# Interface changes in an antibody Fv designed against a DUF1659 protein

The target was a DUF1659 domain-containing protein from Enterococcaceae.

Target sequence: MEKIFDSKKSILTFKAVGDDKPRKQTLANLKESATDENILDLGDIFDSLAPKDEPLERLSIVNTHHYDM

Starting Fv: VH: EVQLVQSGAEVKKPGASVKVSCKASGYDFLKGGIHWVRQAPGQGLEWIGGINPKFGRKKYRQKFQGRVTMTADTSTSTVYMELSSLRSEDTAVYYCARLVVGLRADYSIRYFHVWGQGTLVTVSS VL: DVQVTQSPSSLSASVGDRVTITCRSSQSSSVNPLLNSRSWYLHKPGKAPQLLIYEASTRASGVPDRFSGSGSGTDFTLTISSLQPEDFATYYCMQNEGSTATFGQGTKVEIK

Modelled complex:
Amino acid sequence: MEKIFDSKKSILTFKAVGDDKPRKQTLANLKESATDENILDLGDIFDSLAPKDEPLERLSIVNTHHYDM
Amino acid sequence: EVQLVQSGAEVKKPGASVKVSCKASGYDFLKGGIHWVRQAPGQGLEWIGGINPKFGRKKYRQKFQGRVTMTADTSTSTVYMELSSLRSEDTAVYYCARLVVGLRADYSIRYFHVWGQGTLVTVSS
Amino acid sequence: DVQVTQSPSSLSASVGDRVTITCRSSQSSSVNPLLNSRSWYLHKPGKAPQLLIYEASTRASGVPDRFSGSGSGTDFTLTISSLQPEDFATYYCMQNEGSTATFGQGTKVEIK
Repeated sequence: MEKIFDSKKSILTFKAVGDDKPRKQTLANLKESATDENILDLGDIFDSLAPKDEPLERLSIVNTHHYDM
Repeated sequence: EVQLVQSGAEVKKPGASVKVSCKASGYDFLKGGIHWVRQAPGQGLEWIGGINPKFGRKKYRQKFQGRVTMTADTSTSTVYMELSSLRSEDTAVYYCARLVVGLRADYSIRYFHVWGQGTLVTVSS
Repeated sequence: DVQVTQSPSSLSASVGDRVTITCRSSQSSSVNPLLNSRSWYLHKPGKAPQLLIYEASTRASGVPDRFSGSGSGTDFTLTISSLQPEDFATYYCMQNEGSTATFGQGTKVEIK
């Protein structure tokens, strides 16, 4: 019985502007082989494009796996 | 206007270290990284590494891992590259360059648009 | 590590000649196309490198129309349609992959 890869994604959370909720952007369908460094490089791209008052604040990595029972 | 101004030429002996500065102006220093490229006499351009001043993320070419350190001072918008255990083959002109990152249509853009003037480092006995 | 092979390493040409320089990368990247970019640089002794082409085919501001780039897959080229006296220099391709960059070994274009 092996752990089976389903998906990998990253959630980019940007600093809130005023009283608004923080903007989030999902980078879906990342390859299982994607390293943390690869994903951080993607984060740098989106941070460089963000407005000055709304910088990238957090990068989360979400891995989903399952077992067939 | 974007400018990168480097520190002056250095003469060093083998085994010493050198620290070259690169002062940036005319853009948001926290956006994109500063990278270092050298050219030894009679050789091509060689990428050394880069630093993204935001959170201090760094990447070095494997060849230089353990001998190079890049740091950023956000208060002065200055990046430093320190190369230790110098050898004669480290004699080169060292350039800093700003990595421009952009998005055009559906794909990103990454290239070195603005370069510093170069810093000659001579390593001799 | 991505390797980039540039050819020719040197060439002799006359003003008005058409010149083609080719780079081949050892592989396409990787996790996401946003991590790949290709560019061309001109370098003359005593001067900083100058960007000519980015994203394989987009001309940088102020670069004359005689410079063009193309490419797909692992191969990309720089073409100078009619060589001018100021074009005698060394040309470098570069492939960026994430936070890393790899230059070709250069092509020295000399006057015949």

All structures and outcomes were predicted by computation rather than measured in the laboratory.

## The loops around the target helix

The first candidate changed H:valine 101 to tryptophan, H:glycine 102 to isoleucine and L:valine 31 to aspartate (H: and L: mark the antibody chains, target residues have no prefix, and numbering is sequential). H:Val101 had contacted Ile45 and Ser48, H:Gly102 had grazed Leu49, and L:Val31 had met Ala34 and Asn38. Introducing these changes loosened predicted binding. No reliable complex emerged, leaving the cause unresolved.

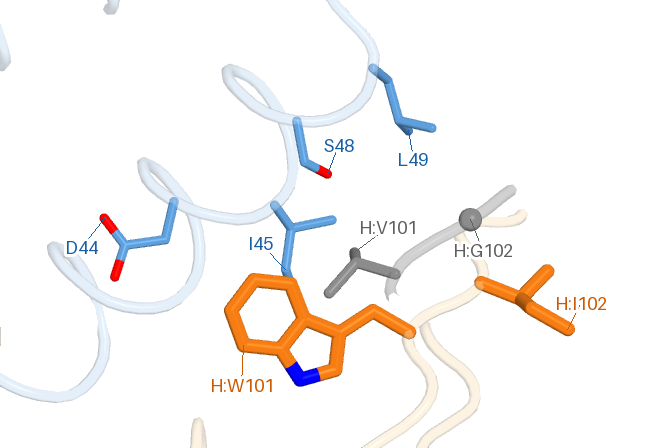
H:valine 101 to tryptophan and H:glycine 102 to isoleucine are shown (old side chains gray, new orange) with target Asp44, Ile45, Ser48 and Leu49 (blue). Throughout, dashed lines are the polar contacts of just the one model drawn; the description keeps to bonds found in a majority of the models.

The next changed H:lysine 59 to arginine, H:valine 101 to methionine and L:leucine 34 to isoleucine. H:Lys59 had formed a salt bridge with Glu37, and L:Leu34 had rested against Phe46. In their presence, modelled binding appeared essentially unaffected. H:Arg59 paired with Asp41, L:Ile34 met Leu42 and H:Met101 skimmed the helix, so conserving charge and hydrophobicity probably sufficed.

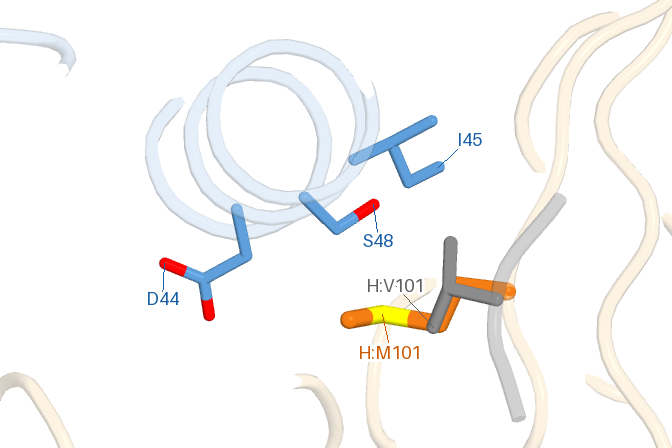
H:valine 101 to methionine is shown beside Asp44, Ile45 and Ser48.

H:glycine 102 to isoleucine was then combined with L:valine 31 to glutamate and L:asparagine 32 to isoleucine, where L:Asn32 had contacted Leu42. Bearing these, the Fv bound with about the same predicted strength. L:Glu31 hydrogen-bonded to Ser33 and L:Ile32 met Asn38 and Leu42, perhaps offsetting a lost backbone bond from L:Ser30 to Lys31.

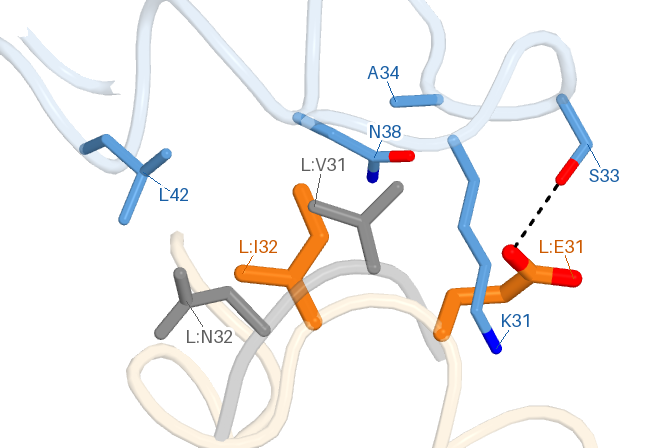
L:valine 31 to glutamate and L:asparagine 32 to isoleucine appear with Ser33, Asn38 and Leu42.

Another candidate changed H:aspartate 28 to arginine, H:serine 108 to threonine and L:glycine 98 to aspartate. H:Asp28 had grazed Lys52 and L:Gly98 had grazed Asp41, while H:Ser108 had no stable partner. Introducing them gave looser predicted binding. The Fv could not be placed reliably, possibly because like charges now lay near Lys52 and Asp41.

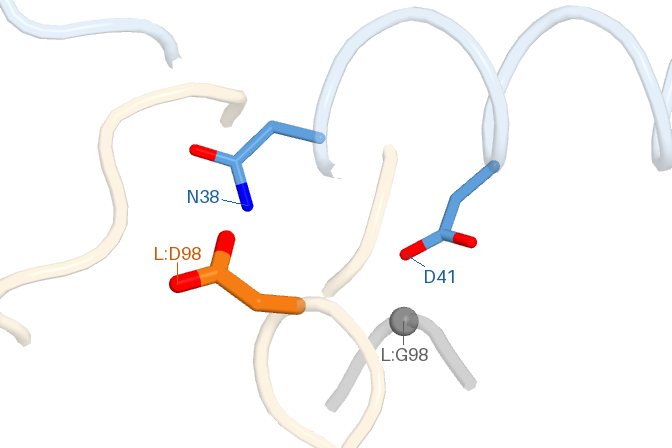
L:glycine 98 to aspartate is shown near Asn38 and Asp41.

Next came H:glycine 32 to lysine, H:leucine 103 to isoleucine, H:serine 108 to arginine and L:serine 99 to alanine. H:Gly32 had brushed Ser48, H:Leu103 had contacted Leu49, and the L:Ser99 backbone had bonded to Asp41. Modelled binding appeared diminished. Without a dependable structure, no single change could be blamed.

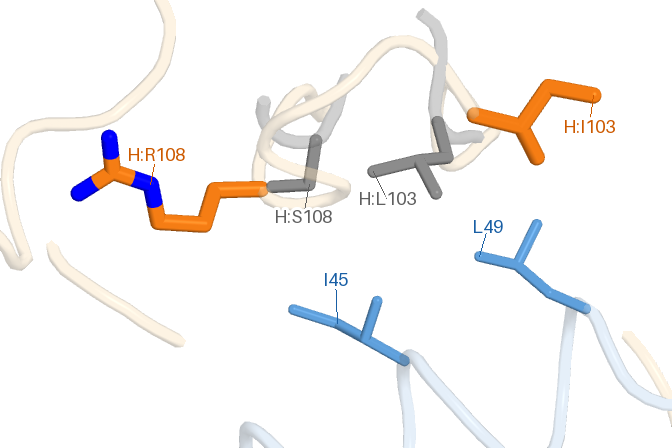
H:leucine 103 to isoleucine and H:serine 108 to arginine appear with Ile45 and Leu49.

H:lysine 31 to methionine was tried with H:valine 101 to phenylalanine and L:serine 99 to tryptophan. H:Lys31 had touched Ser48 and bonded to the Ala50 backbone. This Fv bound with roughly unchanged predicted strength. L:Trp99 gained a hydrogen bond to Asp44 as H:Asn52 lost its own, and H:Met31 and H:Phe101 kept only Ser48. Gains and losses apparently balanced.

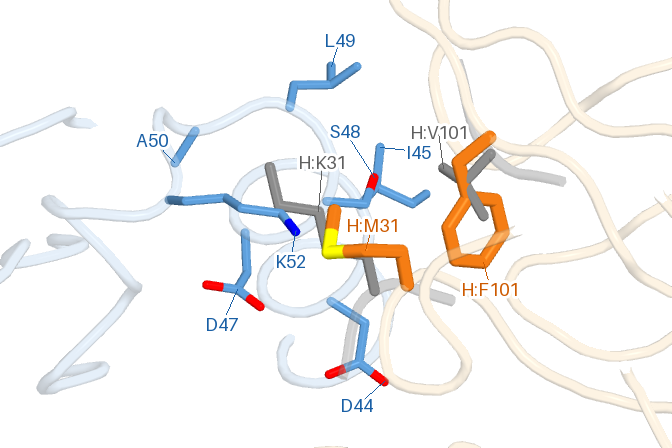
H:lysine 31 to methionine and H:valine 101 to phenylalanine appear with Ile45, Ser48 and Ala50.

The following candidate changed H:lysine 31 to histidine, H:leucine 103 to phenylalanine, L:serine 30 to aspartate and L:leucine 35 to arginine. L:Leu35 had lain against Asn38, Asp41 and Leu42. Introducing these loosened predicted binding, and the starting design remained the baseline. The complex was too uncertain to interpret, although a charge beside nonpolar Leu42 may have been costly.

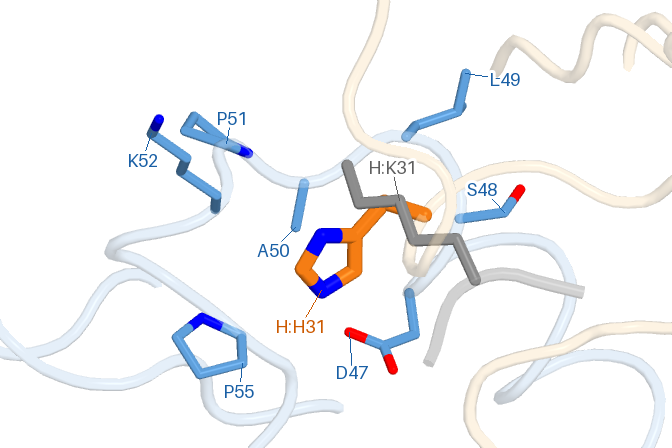
H:lysine 31 to histidine is shown near Ser48, Ala50 and Lys52.

## The acidic face and the light-chain edge

H:asparagine 52 to arginine was tested alone, replacing a residue hydrogen-bonded to Asp44. In its presence, predicted binding appeared enhanced, and this became the baseline. H:Arg52 lay against Asp44 and Asp47 and formed salt bridges with both. Its long, positively charged side chain probably suited carboxylates spaced one helical turn apart.

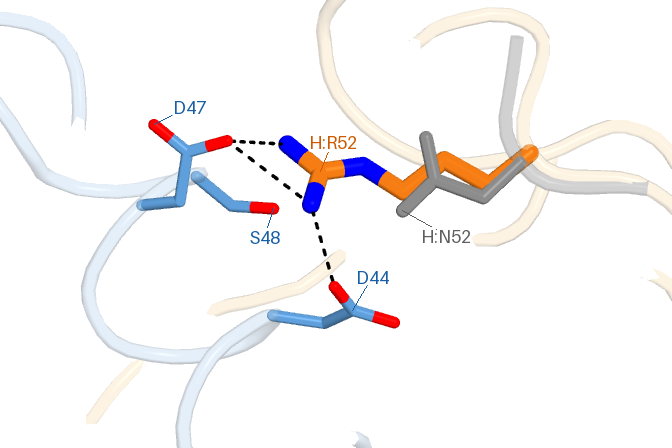
H:asparagine 52 to arginine is shown with Asp44, Asp47 and Ser48.

L:serine 30 to proline altered the residue whose backbone bonded to Lys31. Bearing proline, the Fv was predicted to bind less strongly. That bond persisted, so the contacts did not explain the result; proline may have constrained the loop unfavorably.

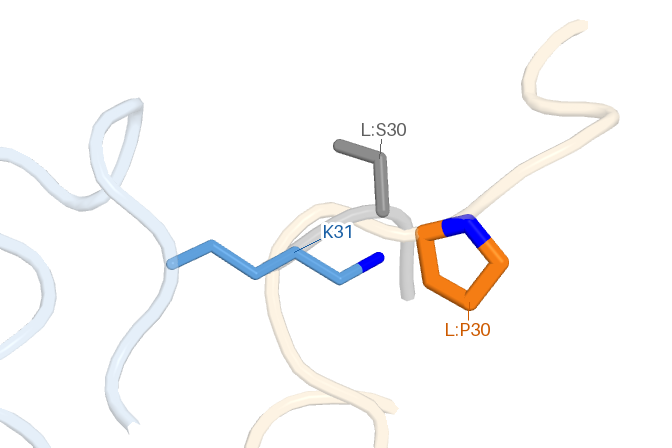
L:serine 30 to proline is shown beside Lys31.

L:serine 30 to glutamate followed, with H:tyrosine 111 to histidine and L:glutamate 97 to valine at positions lacking stable target contacts. Introducing them gave looser modelled binding. None of the new residues engaged the target, and L:Asn32 left Leu42. Losing this contact and the Lys31 bond plausibly contributed.

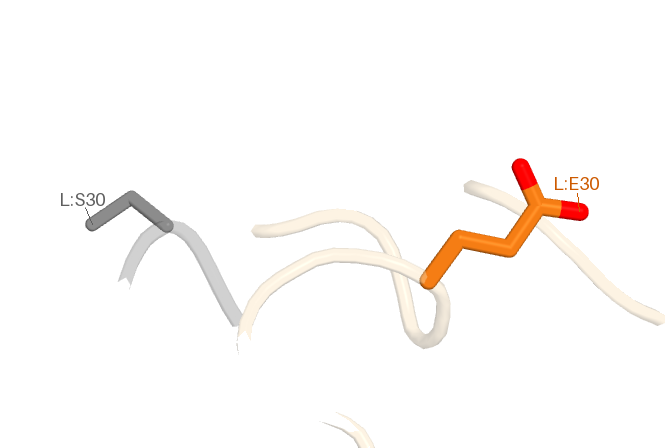
L:serine 30 to glutamate is shown with the old binder overlaid on the new pose and no target residue close enough to draw.

The next candidate changed H:leucine 30 to aspartate, L:glutamate 97 to phenylalanine and L:serine 99 to asparagine. Only L:Ser99 had held the target, through its backbone bond to Asp41. Predicted binding appeared enhanced, and all three changes entered the baseline. L:Asn99 added side-chain hydrogen bonds to Asp41 and Asp44, L:Phe97 brushed Asn38 and Asp41, and H:Asp30 made no lasting contact. The amide's bonds were a likely contributor, though not isolated.

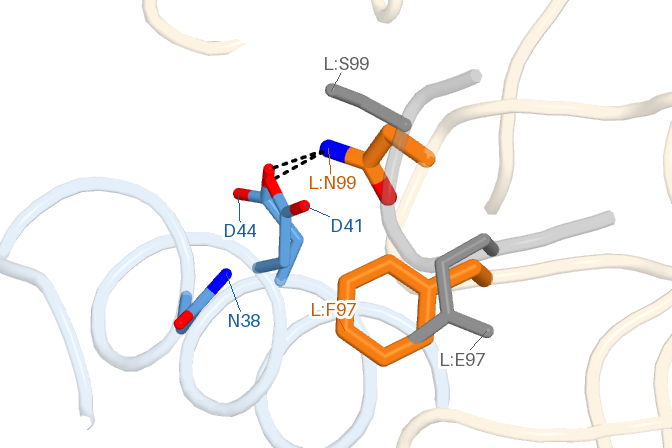
L:serine 99 to asparagine and L:glutamate 97 to phenylalanine appear with Asn38, Asp41 and Asp44.

H:arginine 52 to threonine and H:lysine 54 to proline were combined with H:arginine 110 to valine and L:valine 31 to lysine. H:Arg52 had paired with Asp44 and Asp47 and H:Lys54 with Asp47, while H:Arg110 had grazed Ile45. This Fv was predicted to bind far less strongly. No credible arrangement was found, and removal of the salt bridges seemed the likeliest cause.

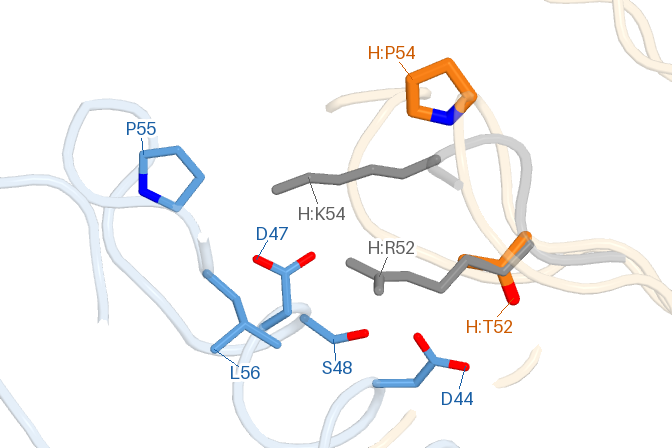
H:arginine 52 to threonine and H:lysine 54 to proline are overlaid on the earlier pose near Asp44, Asp47 and Ser48.

## Nonpolar and polar surfaces of the helix

H:serine 108 to valine came with L:threonine 58 to asparagine and L:asparagine 96 to leucine. Only H:Ser108 had reached the target, lightly, at Ile45. Introducing these tightened predicted binding, and all were carried forward. H:Val108 and H:Arg110 settled against Ile45, while neither changed light-chain residue engaged the target. Added nonpolar contact may have helped, although indirect effects were not excluded.

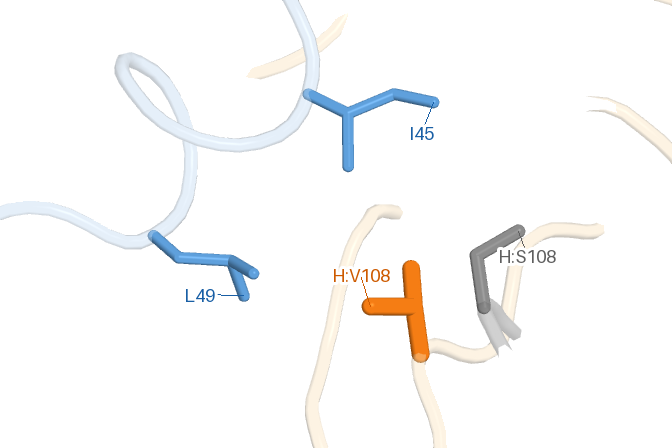
H:serine 108 to valine is shown with Ile45 and Leu49.

Another candidate changed H:arginine 57 to histidine, H:lysine 59 to isoleucine and L:asparagine 99 to aspartate. H:Arg57 had paired with Glu37, Asp41 and Asp44, and H:Lys59 with Glu37 and Asp41. With these changes, modelled binding appeared greatly diminished. No trustworthy complex formed, plausibly because positive charges were removed and a negative one added opposite an acidic surface.

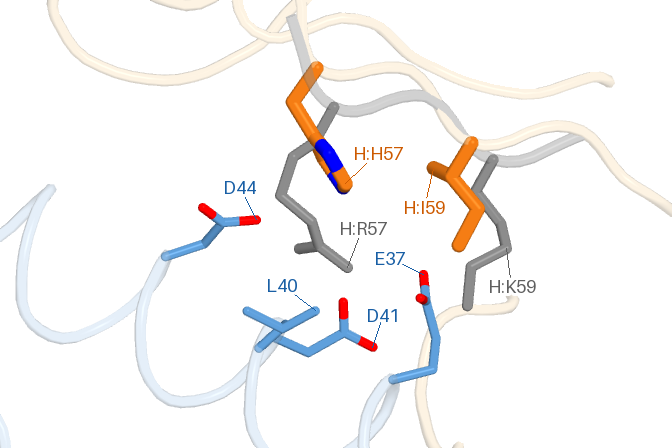
H:arginine 57 to histidine and H:lysine 59 to isoleucine are overlaid on the earlier pose near Glu37, Leu40, Asp41 and Asp44.

H:lysine 54 to leucine and H:arginine 57 to leucine, both at salt-bridging positions, were tried with L:leucine 35 to methionine. Bearing these, the Fv was predicted to bind less strongly. H:Leu54 disengaged, H:Leu57 merely rested against Asp44, and L:Met35 kept Asn38 and Leu42. Nonpolar contact apparently could not replace charge pairing.

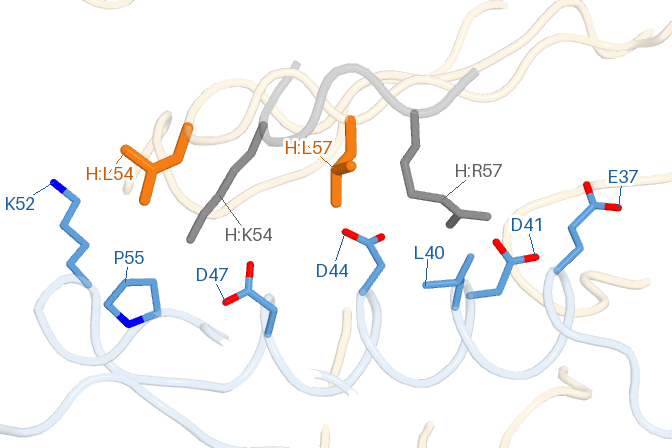
H:arginine 57 to leucine and H:lysine 54 to leucine appear with Glu37, Asp41, Asp44 and Asp47.

Next came H:arginine 104 to glutamate, H:tyrosine 107 to lysine, L:valine 31 to alanine and L:arginine 38 to leucine. Only L:Val31 had consistently touched the target, at Ala34 and Asn38. Introducing them gave tighter predicted binding and a new baseline. L:Ala31 met Lys31 and H:Val108 shifted from Ile45 to Leu49, while the other changed residues stayed unengaged. These contacts did not clearly explain the gain.

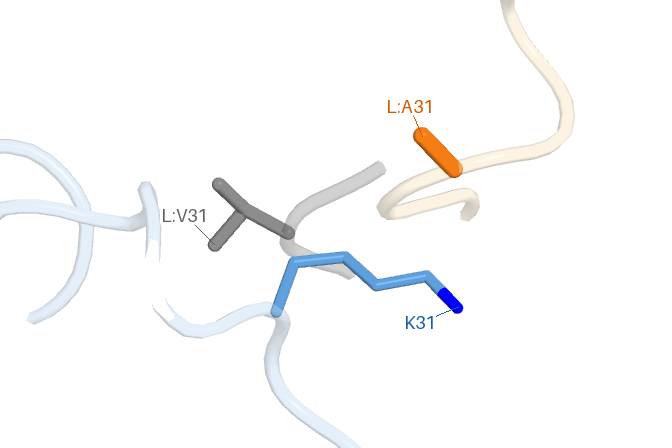
L:valine 31 to alanine is shown beside Lys31, with the old binder overlaid on the new pose.

L:phenylalanine 97 to leucine was tested alone, replacing a ring that now lay against Asn38. In its presence, predicted binding appeared sharply diminished. L:Leu97 made no lasting contact, and the salt bridge between H:Arg57 and Asp44 was lost. The ring probably supplied reach that leucine lacked and may have steadied the wider interface.

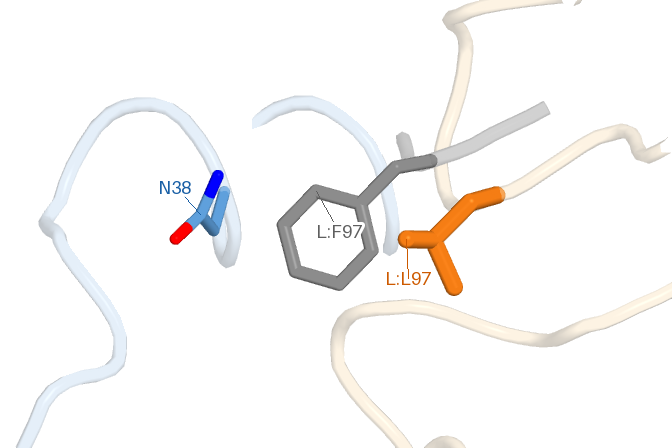
L:phenylalanine 97 to leucine is shown beside Asn38.

## The interface as a whole

The best design was the baseline that retained L:Phe97. Its predicted binding was far better than the starting design's, and its interface was modelled with moderate confidence.

Final Fv: VH: EVQLVQSGAEVKKPGASVKVSCKASGYDFDKGGIHWVRQAPGQGLEWIGGIRPKFGRKKYRQKFQGRVTMTADTSTSTVYMELSSLRSEDTAVYYCARLVVGLEADKVIRYFHVWGQGTLVTVSS VL: DVQVTQSPSSLSASVGDRVTITCRSSQSSSANPLLNSLSWYLHKPGKAPQLLIYEASNRASGVPDRFSGSGSGTDFTLTISSLQPEDFATYYCMQLFGNTATFGQGTKVEIK

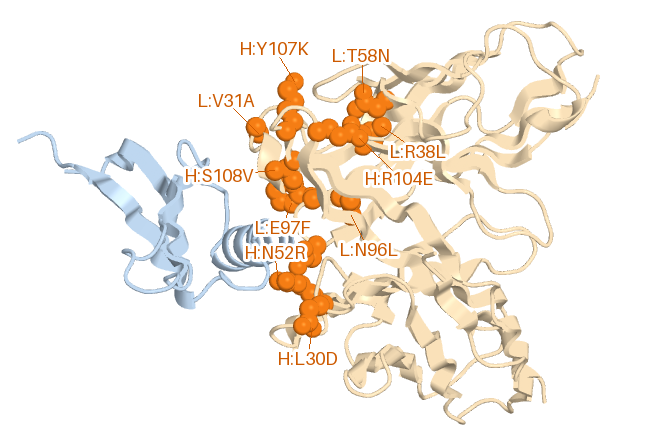
The final complex is shown with the target pale blue, the binder pale orange and side chains differing from the start as orange spheres.

The predictions favored long, positive side chains at H:52, H:54, H:57 and H:59, facing Glu37, Asp41, Asp44 and Asp47. They also favored a neutral hydrogen-bond donor at L:99 for Asp41 and Asp44, and an aromatic ring at L:97 against Asn38. Single changes directly supported H:Arg52 and L:Phe97, whereas most other preferences were inferred from combinations. Aliphatic residues at H:101, H:103, H:108, L:34 and L:35 covered Leu42, Ile45, Phe46 and Leu49, with some nonpolar alternatives tolerated at H:101 and L:34.

The predictions disfavored candidates that stripped positive charge from CDR-H2, placed aspartate at L:98 or L:99 near Asp41, shortened L:Phe97 to leucine, or replaced L:Ser30 with proline or an acidic residue.